Side-chain replacements in a minibinder against a bacterial DUF86 domain-containing protein

A phenylalanine on one of the target's helices marks this binding site, with valines and leucines nearby and polar side chains around them. The target is a DUF86 domain-containing protein from bacteria, and the binder is a 63-residue minibinder that meets it with two helices and the loop between them. Every structure and every judgement of binding here comes from computation, not from experiment.

Target sequence: MNRDKVYIEHIIECIEKVEEMSLEGKGAFLDNYKVRDVILRNLQVMAESTQRISQDMKESNPNVKWSQISGFRNVLVHEYMGLDMELVWAVIENDIPILKKTIKNISKKL

Starting binder sequence: MIEKYKKIIKQYKKDLKDAEANNDSSWSQAIIASTKKLLKYYRMLLRRARKGEGIEDDDDDLA

Folding the sequences together gives this model.
Amino acid sequence: MNRDKVYIEHIIECIEKVEEMSLEGKGAFLDNYKVRDVILRNLQVMAESTQRISQDMKESNPNVKWSQISGFRNVLVHEYMGLDMELVWAVIENDIPILKKTIKNISKKL
Amino acid sequence: MIEKYKKIIKQYKKDLKDAEANNDSSWSQAIIASTKKLLKYYRMLLRRARKGEGIEDDDDDLA
């Protein structure tokens, strides 16, 4: 059974939800805890799914920053303590689109 | 609780070292900032837990 396919599709779903909620804007992310909580939860589930991707898949796709996404998940799971929301927004703006493109390319090859 | 805190600290130390070595993305910037704060917090929790059980600090766990 190709468990990587399930996790890849789940990553894409989470990214799309993050992007949808992010259309509310940076102000809403910083000021509206309901918008922020939906985004943070989907980022956490996305990052958890990447941790479950097989080592072979990760080695075949070294352009994805697997260890950094794992480190990002690790700061999300401890009650958001110490989380800098400006820096999280920068991840959403700068890195999530890059990840989405790469993960979608991986998905096409499955 | 002591072993749980040790495991958390060890993982955060690895994450911080990885992010600092490859500090070329918003991922790494978010990890560095947040992990430093979390390390400080969990090192405090570990120190308190050891005091409650009468166990001296282990520098390997805090380095």

Each trial makes one replacement in the binder and is compared with the best design so far. The first puts arginine in place of Tyr41, a second-helix residue that rests against target Met81. Predicted affinity is about the same, and tyrosine stays. Arginine also lies against Met81, which suggests that its long hydrocarbon stem can stand in for the ring.

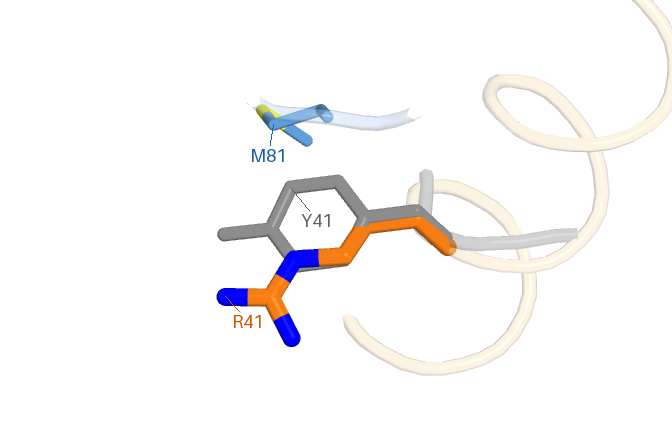
Arginine (orange) in place of binder Tyr41 (gray), with target Met81 (blue). In every panel, a dashed line is a polar contact in that particular model; a bond that most other predictions lack is treated as absent in the text.

The second trial places glutamate at Gln11, which sits on the first helix and only grazes target Asn74. The predicted effect is neutral, and the replacement is not kept. Glutamate makes no consistent contact with the target, so this position probably contributes little.

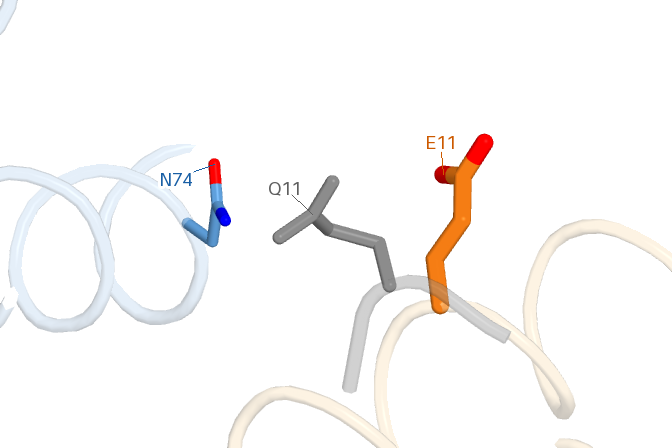
Glutamate in place of binder Gln11, with target Asn74.

Next comes glycine in place of Ser26, at the start of the second helix. The serine touches target Ala90 and Val91, hydrogen bonds to Asn94, and bonds through its backbone to Asp95. The modelled interface improves, and Gly26 is carried forward. Only the backbone bond to Asp95 survives at this position. Nearby, binder Trp27 gains contact with target Met46 and gives up its own backbone bond to Asp95, while binder Ala30 parts from target Leu87. Removing the side chain may let the tryptophan settle differently into its pocket, though the contacts alone do not clearly explain the gain.

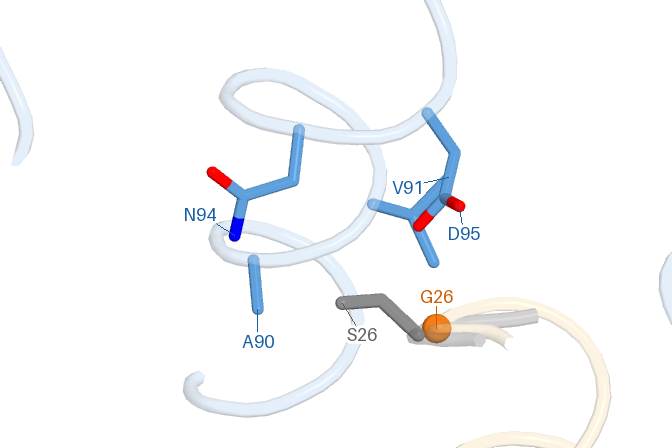
Glycine in place of binder Ser26, with target Ala90, Val91, Asn94 and Asp95.

The fourth trial puts phenylalanine in place of Tyr12 on the first helix. The tyrosine lies against target Asn74 and His78, with hydrogen bonds to His78 and to the backbone of Asn74. The result is a predicted gain, and Phe12 joins Gly26. The hydrogen bonds go, but the ring keeps both neighbours and adds target Val75, while binder Ile8 and Leu38 come into contact with target His78. A partly buried hydroxyl must shed water to make its bonds, so a plain ring may suit this patch better.

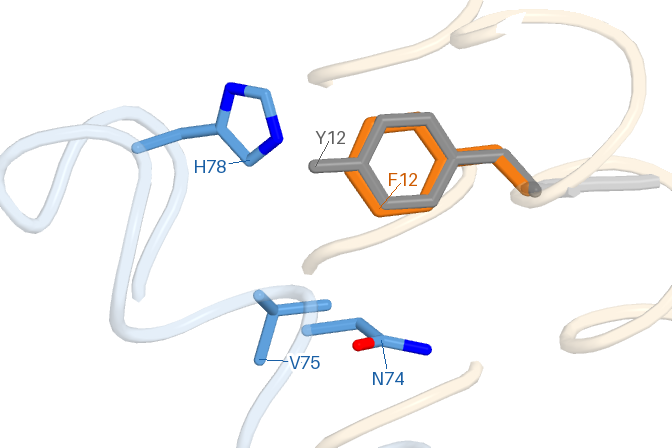
Phenylalanine in place of binder Tyr12, with target Asn74, Val75 and His78.

One turn along the same helix, asparagine is tried in place of Asp15, which hydrogen bonds to target Asn74. Predicted affinity falls, so aspartate remains. Asparagine merely brushes Asn74, and binder Phe12 loses target Val75. On the second helix, Ala30 regains target Leu87, and Ser34 switches its hydrogen bond from the backbone of target Gly82 to that of Asp84. The charged carboxylate is probably a better acceptor for Asn74 than a neutral amide of similar shape.

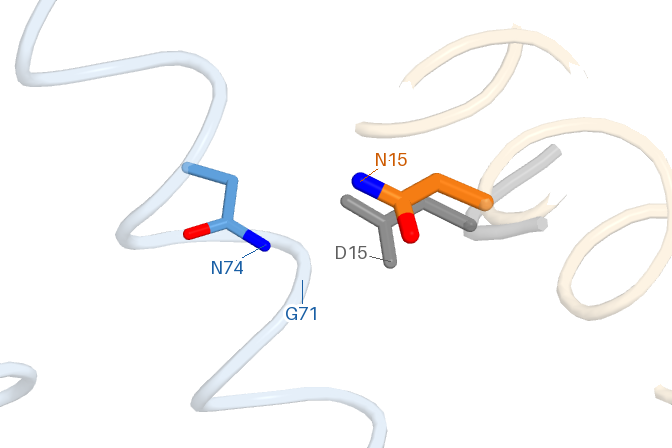
Asparagine in place of binder Asp15, with target Gly71 and Asn74.

The sixth trial has phenylalanine in place of Ile8, a first-helix neighbour of target His78. The modelled interface is no better or worse, and isoleucine is retained. The ring also touches His78, while binder Phe12 loses target Val75, so the added bulk seems to bring no net benefit.

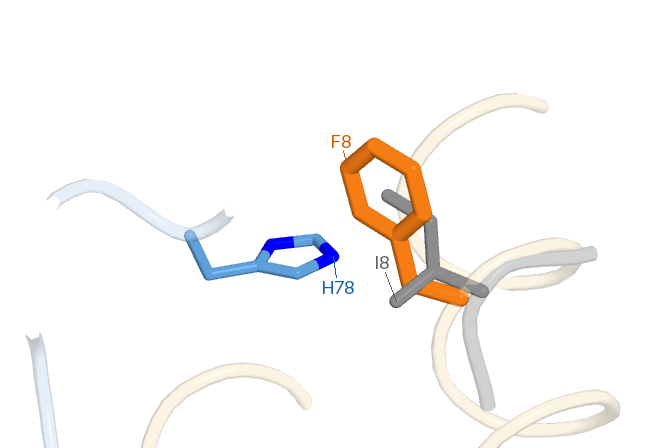
Phenylalanine in place of binder Ile8, with target His78.

Aspartate then goes in place of Leu38, which reaches from the second helix to target Val75, His78 and Met81. The predicted loss is large, and leucine stays. Aspartate holds on to Met81 alone. Binder Ile8 separates from target His78, and binder Phe12 from target Asn74 and Val75. New contacts from binder Ser28 to target Gln68 and from binder Ile31 to target Val75 do not compensate. A short, charged side chain in this largely nonpolar cluster probably costs both hydration and the packing of its neighbours.

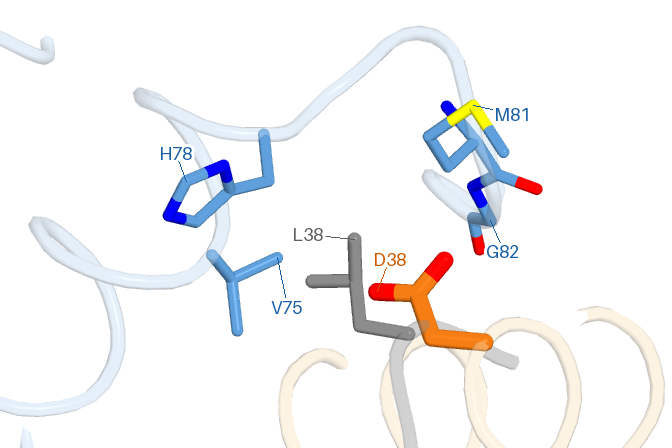
Aspartate in place of binder Leu38, with target Val75, His78, Met81 and Gly82.

The eighth trial puts valine in place of Ile31, a second-helix residue that sits against target Gln68, Gly71 and Phe72. Predicted affinity holds steady, and the design keeps isoleucine. Valine no longer reaches Gln68 but still covers Gly71 and Phe72, which may be the more important part of the contact.

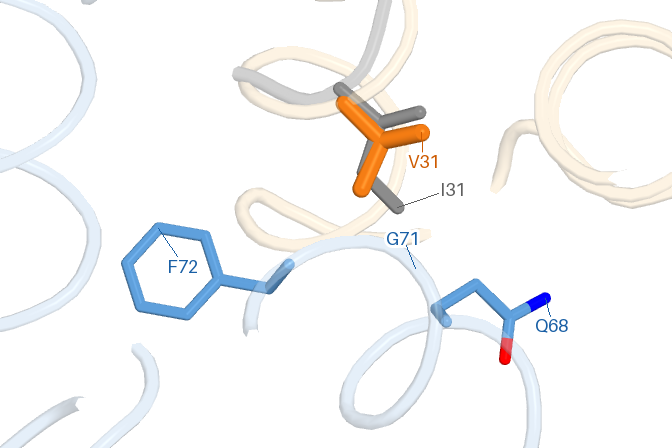
Valine in place of binder Ile31, with target Gln68, Gly71 and Phe72.

In the binder's loop, asparagine is tested in place of Asp24, which forms a salt bridge with target Lys65 and a hydrogen bond with Gln68. The replacement is expected neither to help nor to hurt, and is set aside. Asparagine has only glancing contact with either residue. Those polar interactions appear to add little, perhaps because water competes for them.

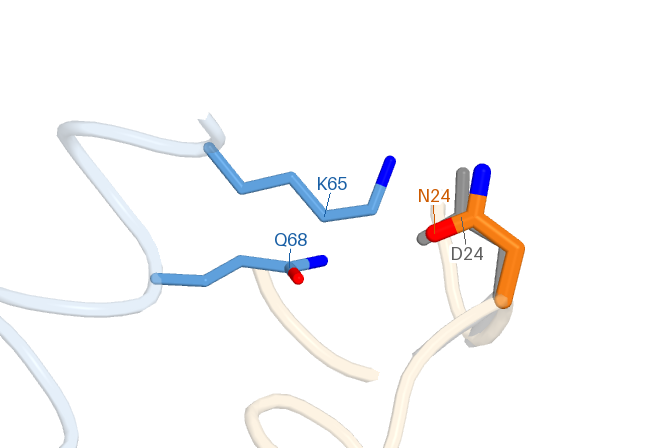
Asparagine in place of binder Asp24, with target Lys65 and Gln68.

The tenth trial puts glutamine in place of Ile31, again at the contact with target Gln68, Gly71 and Phe72. The modelled interface deteriorates sharply, and Ile31 remains. The variant cannot be placed reliably on the target, so its contacts are unknown. Since valine is tolerated, the likely problem is a flexible polar side chain on a surface that favors a compact hydrophobic one.

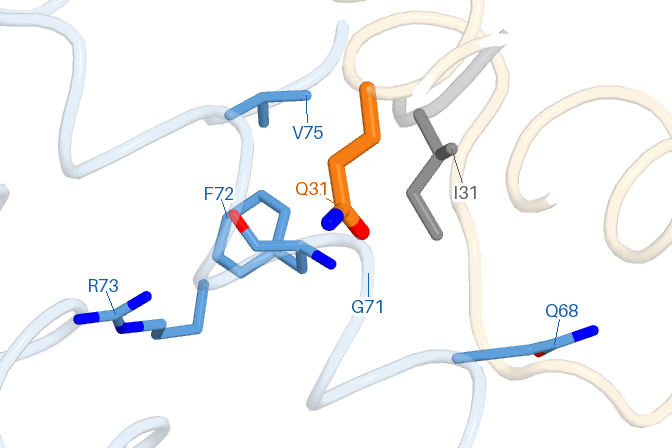
Glutamine in place of binder Ile31, overlaid on the earlier design's pose, with target Gln68, Gly71, Phe72, Arg73 and Val75.

Threonine is next, in place of Lys37, which leans from the second helix onto Gly82 in a target loop. There is no appreciable predicted change, and lysine is kept. Threonine touches the same glycine, suggesting that neither length nor positive charge is needed here.

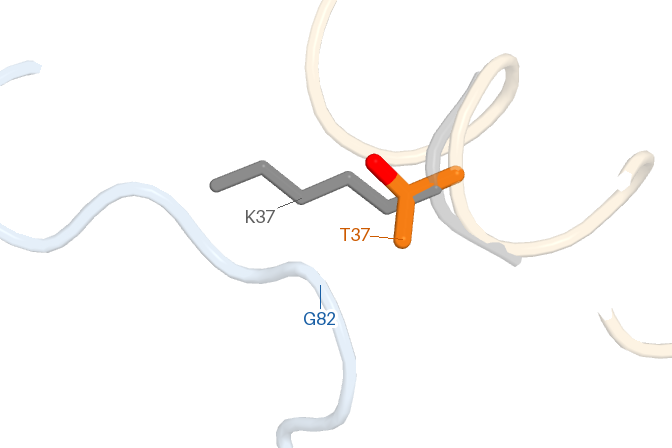
Threonine in place of binder Lys37, with target Gly82.

The twelfth trial has glutamine in place of Trp27, near the start of the second helix. The tryptophan is surrounded by target Met46, Lys65, Gln68, Ile69, Phe72, Val91, Asp95, Ile96 and Leu99. Predicted affinity falls steeply, and tryptophan stays. No trustworthy bound arrangement emerges for the variant. The broad indole ring presumably fills a largely hydrophobic pocket for which glutamine is too small and too polar.

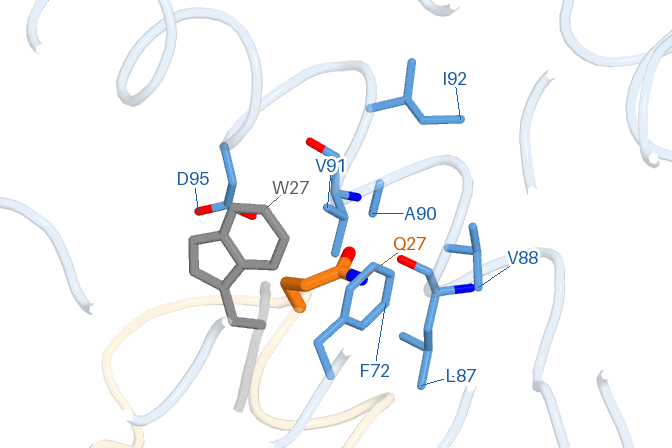
Glutamine in place of binder Trp27, overlaid on the earlier design's pose, with target Phe72, Leu87, Val88, Ala90, Val91, Ile92 and Asp95.

Tyrosine follows in place of Ala33, a second-helix residue that just skims target Gly82, Asp84 and Leu87. The predicted effect is negligible, so alanine remains. The ring lies on Asp84 and Leu87, binder Asp15 picks up target Gly71, and binder Asp24 loses its bond to target Gln68. The position seems to have room for a large residue without rewarding the extra contact.

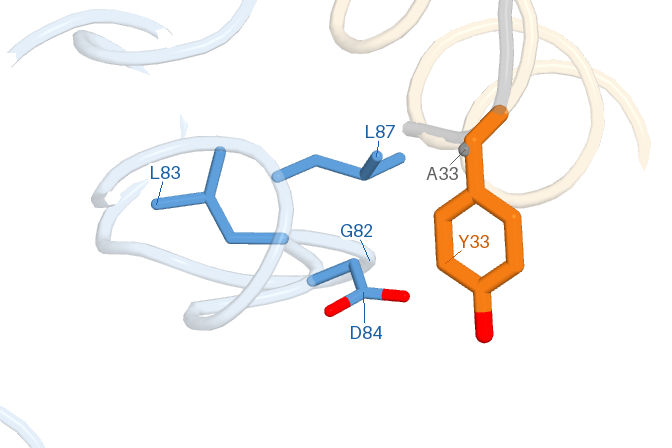
Tyrosine in place of binder Ala33, with target Gly82, Leu83, Asp84 and Leu87.

The fourteenth trial puts phenylalanine in place of the adjacent Ser34, which touches target Val75 and hydrogen bonds to the backbone of Gly82. Predicted affinity is essentially level, and serine is retained. The ring trades that bond for contact with target Leu83, Asp84, Leu87 and Val88, and keeps Val75. Elsewhere, binder Ile8, Phe12 and Asp24 lose their links to target His78, Val75 and Gln68, respectively. The gains and losses may roughly cancel.

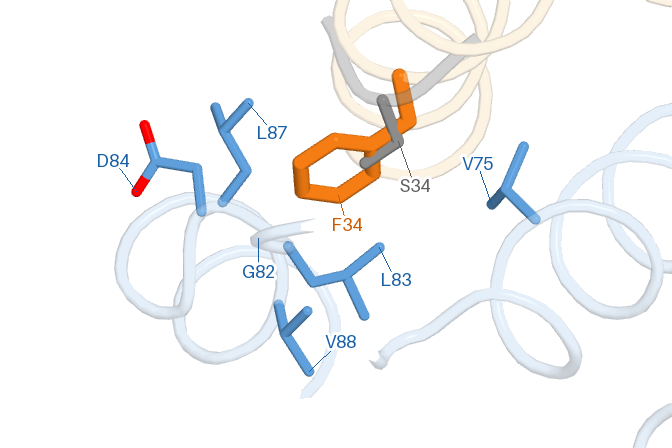
Phenylalanine in place of binder Ser34, with target Val75, Gly82, Leu83, Asp84, Leu87 and Val88.

Asparagine is then tried in place of Lys37, the residue resting on target Gly82. The modelled interface fares about as well as before, and the replacement is dropped. Asparagine keeps the contact and adds a hydrogen bond to the Gly82 backbone, while binder Ser34 shifts its bond to the backbone of target Asp84. Binder Ala30 and Ala33 meet target Leu87 and Asp84, respectively, and binder Phe12 loses target Val75. This looks like an exchange of similarly useful interactions.

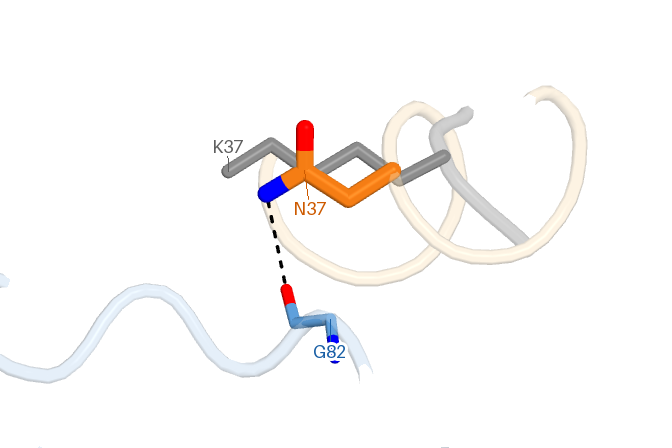
Asparagine in place of binder Lys37, with target Gly82.

The sixteenth trial puts valine in place of Ala30, a second-helix residue in contact with target Phe72. Predicted affinity rises, and Val30 is carried forward with Phe12 and Gly26. Valine spans target Phe72, Leu87 and Val88. Binder Tyr42 also gains target Met81, although binder Trp27 loses target Ile96. The branched side chain probably fills hydrophobic space that alanine leaves open.

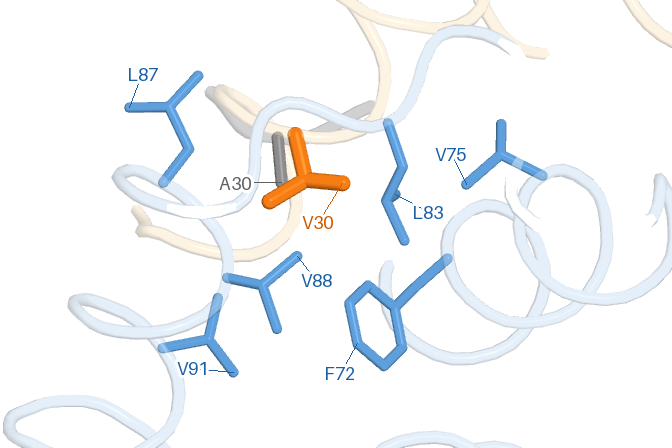
Valine in place of binder Ala30, with target Phe72, Val75, Leu83, Leu87, Val88 and Val91.

With Val30 present, phenylalanine goes once more in place of Ser34, which still touches target Val75 and bonds to the Gly82 backbone. The predicted effect is negative, and serine stays. The ring meets target Val75, Leu83 and Asp84 but not Leu87 or Val88, and the Gly82 bond is gone. Binder Phe12, Asp24 and Ile31 lose their links to target Val75, Gln68 and Phe72, respectively. Val30, one helical turn away, may now occupy space the ring used before, which would explain why the same replacement is neutral beside alanine.

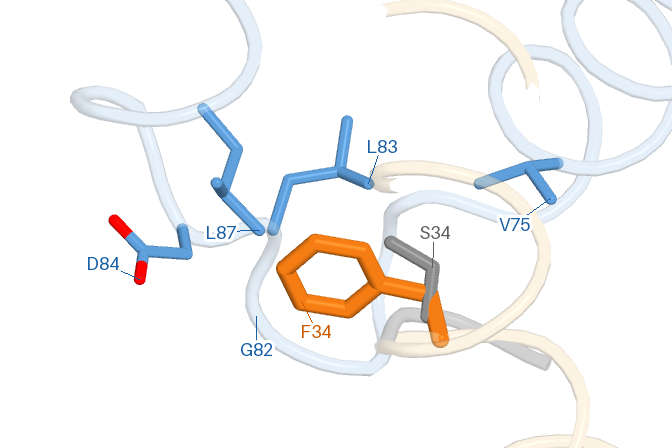
Phenylalanine in place of binder Ser34, with target Val75, Gly82, Leu83, Asp84 and Leu87.

The eighteenth trial puts glutamate in place of Asp24, the loop residue paired with target Lys65 and Gln68. Predicted affinity hardly moves, and aspartate is kept. Despite having the same charge, glutamate forms no lasting contact with the target. As with asparagine, the inference is that the salt bridge is dispensable.

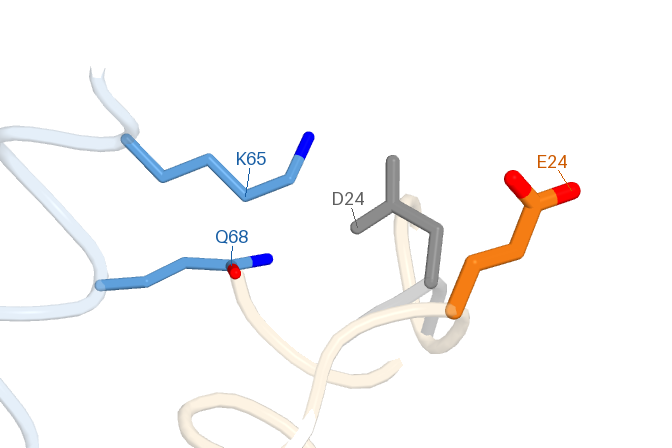
Glutamate in place of binder Asp24, with target Lys65 and Gln68.

The best design overall has phenylalanine in place of Tyr12, glycine in place of Ser26 and valine in place of Ala30. It shows a large predicted gain over the start, and its interface is modelled with confidence.

Final binder sequence: MIEKYKKIIKQFKKDLKDAEANNDSGWSQVIIASTKKLLKYYRMLLRRARKGEGIEDDDDDLA

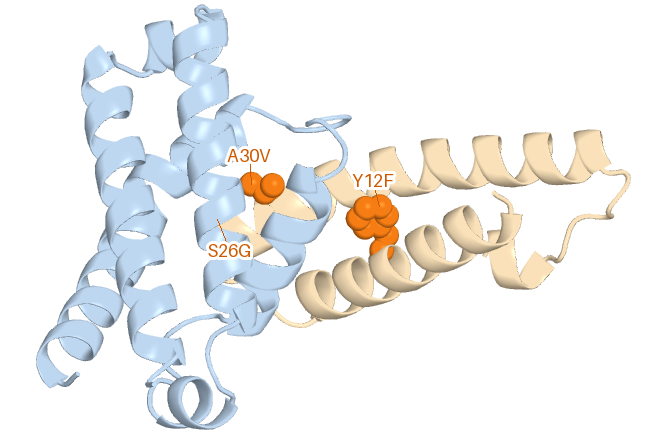
The final complex, with the target in pale blue, the binder in pale orange and the side chains that differ from the start as orange spheres.

The predictions favor a binder with a hydrophobic stripe along its second helix. Trp27 occupies the pocket beside target Phe72, Val30 bridges to target Leu87 and Val88, isoleucine or valine at position 31 covers target Gly71 and Phe72, and Leu38 meets target Val75, His78 and Met81. Around this stripe, they favor glycine over serine at binder position 26, phenylalanine over tyrosine at 12, and aspartate over asparagine at 15, where it bonds to target Asn74.

The replacements expected to hurt most put polar or charged side chains at binder positions 27, 31 and 38. A bulky ring at position 34 is also disfavored once valine occupies position 30, and the small, hydrogen-bonding serine is preferred there. Binder positions 8, 11, 24, 33, 37 and 41 tolerate the replacements tried, with no predicted gain from any of them.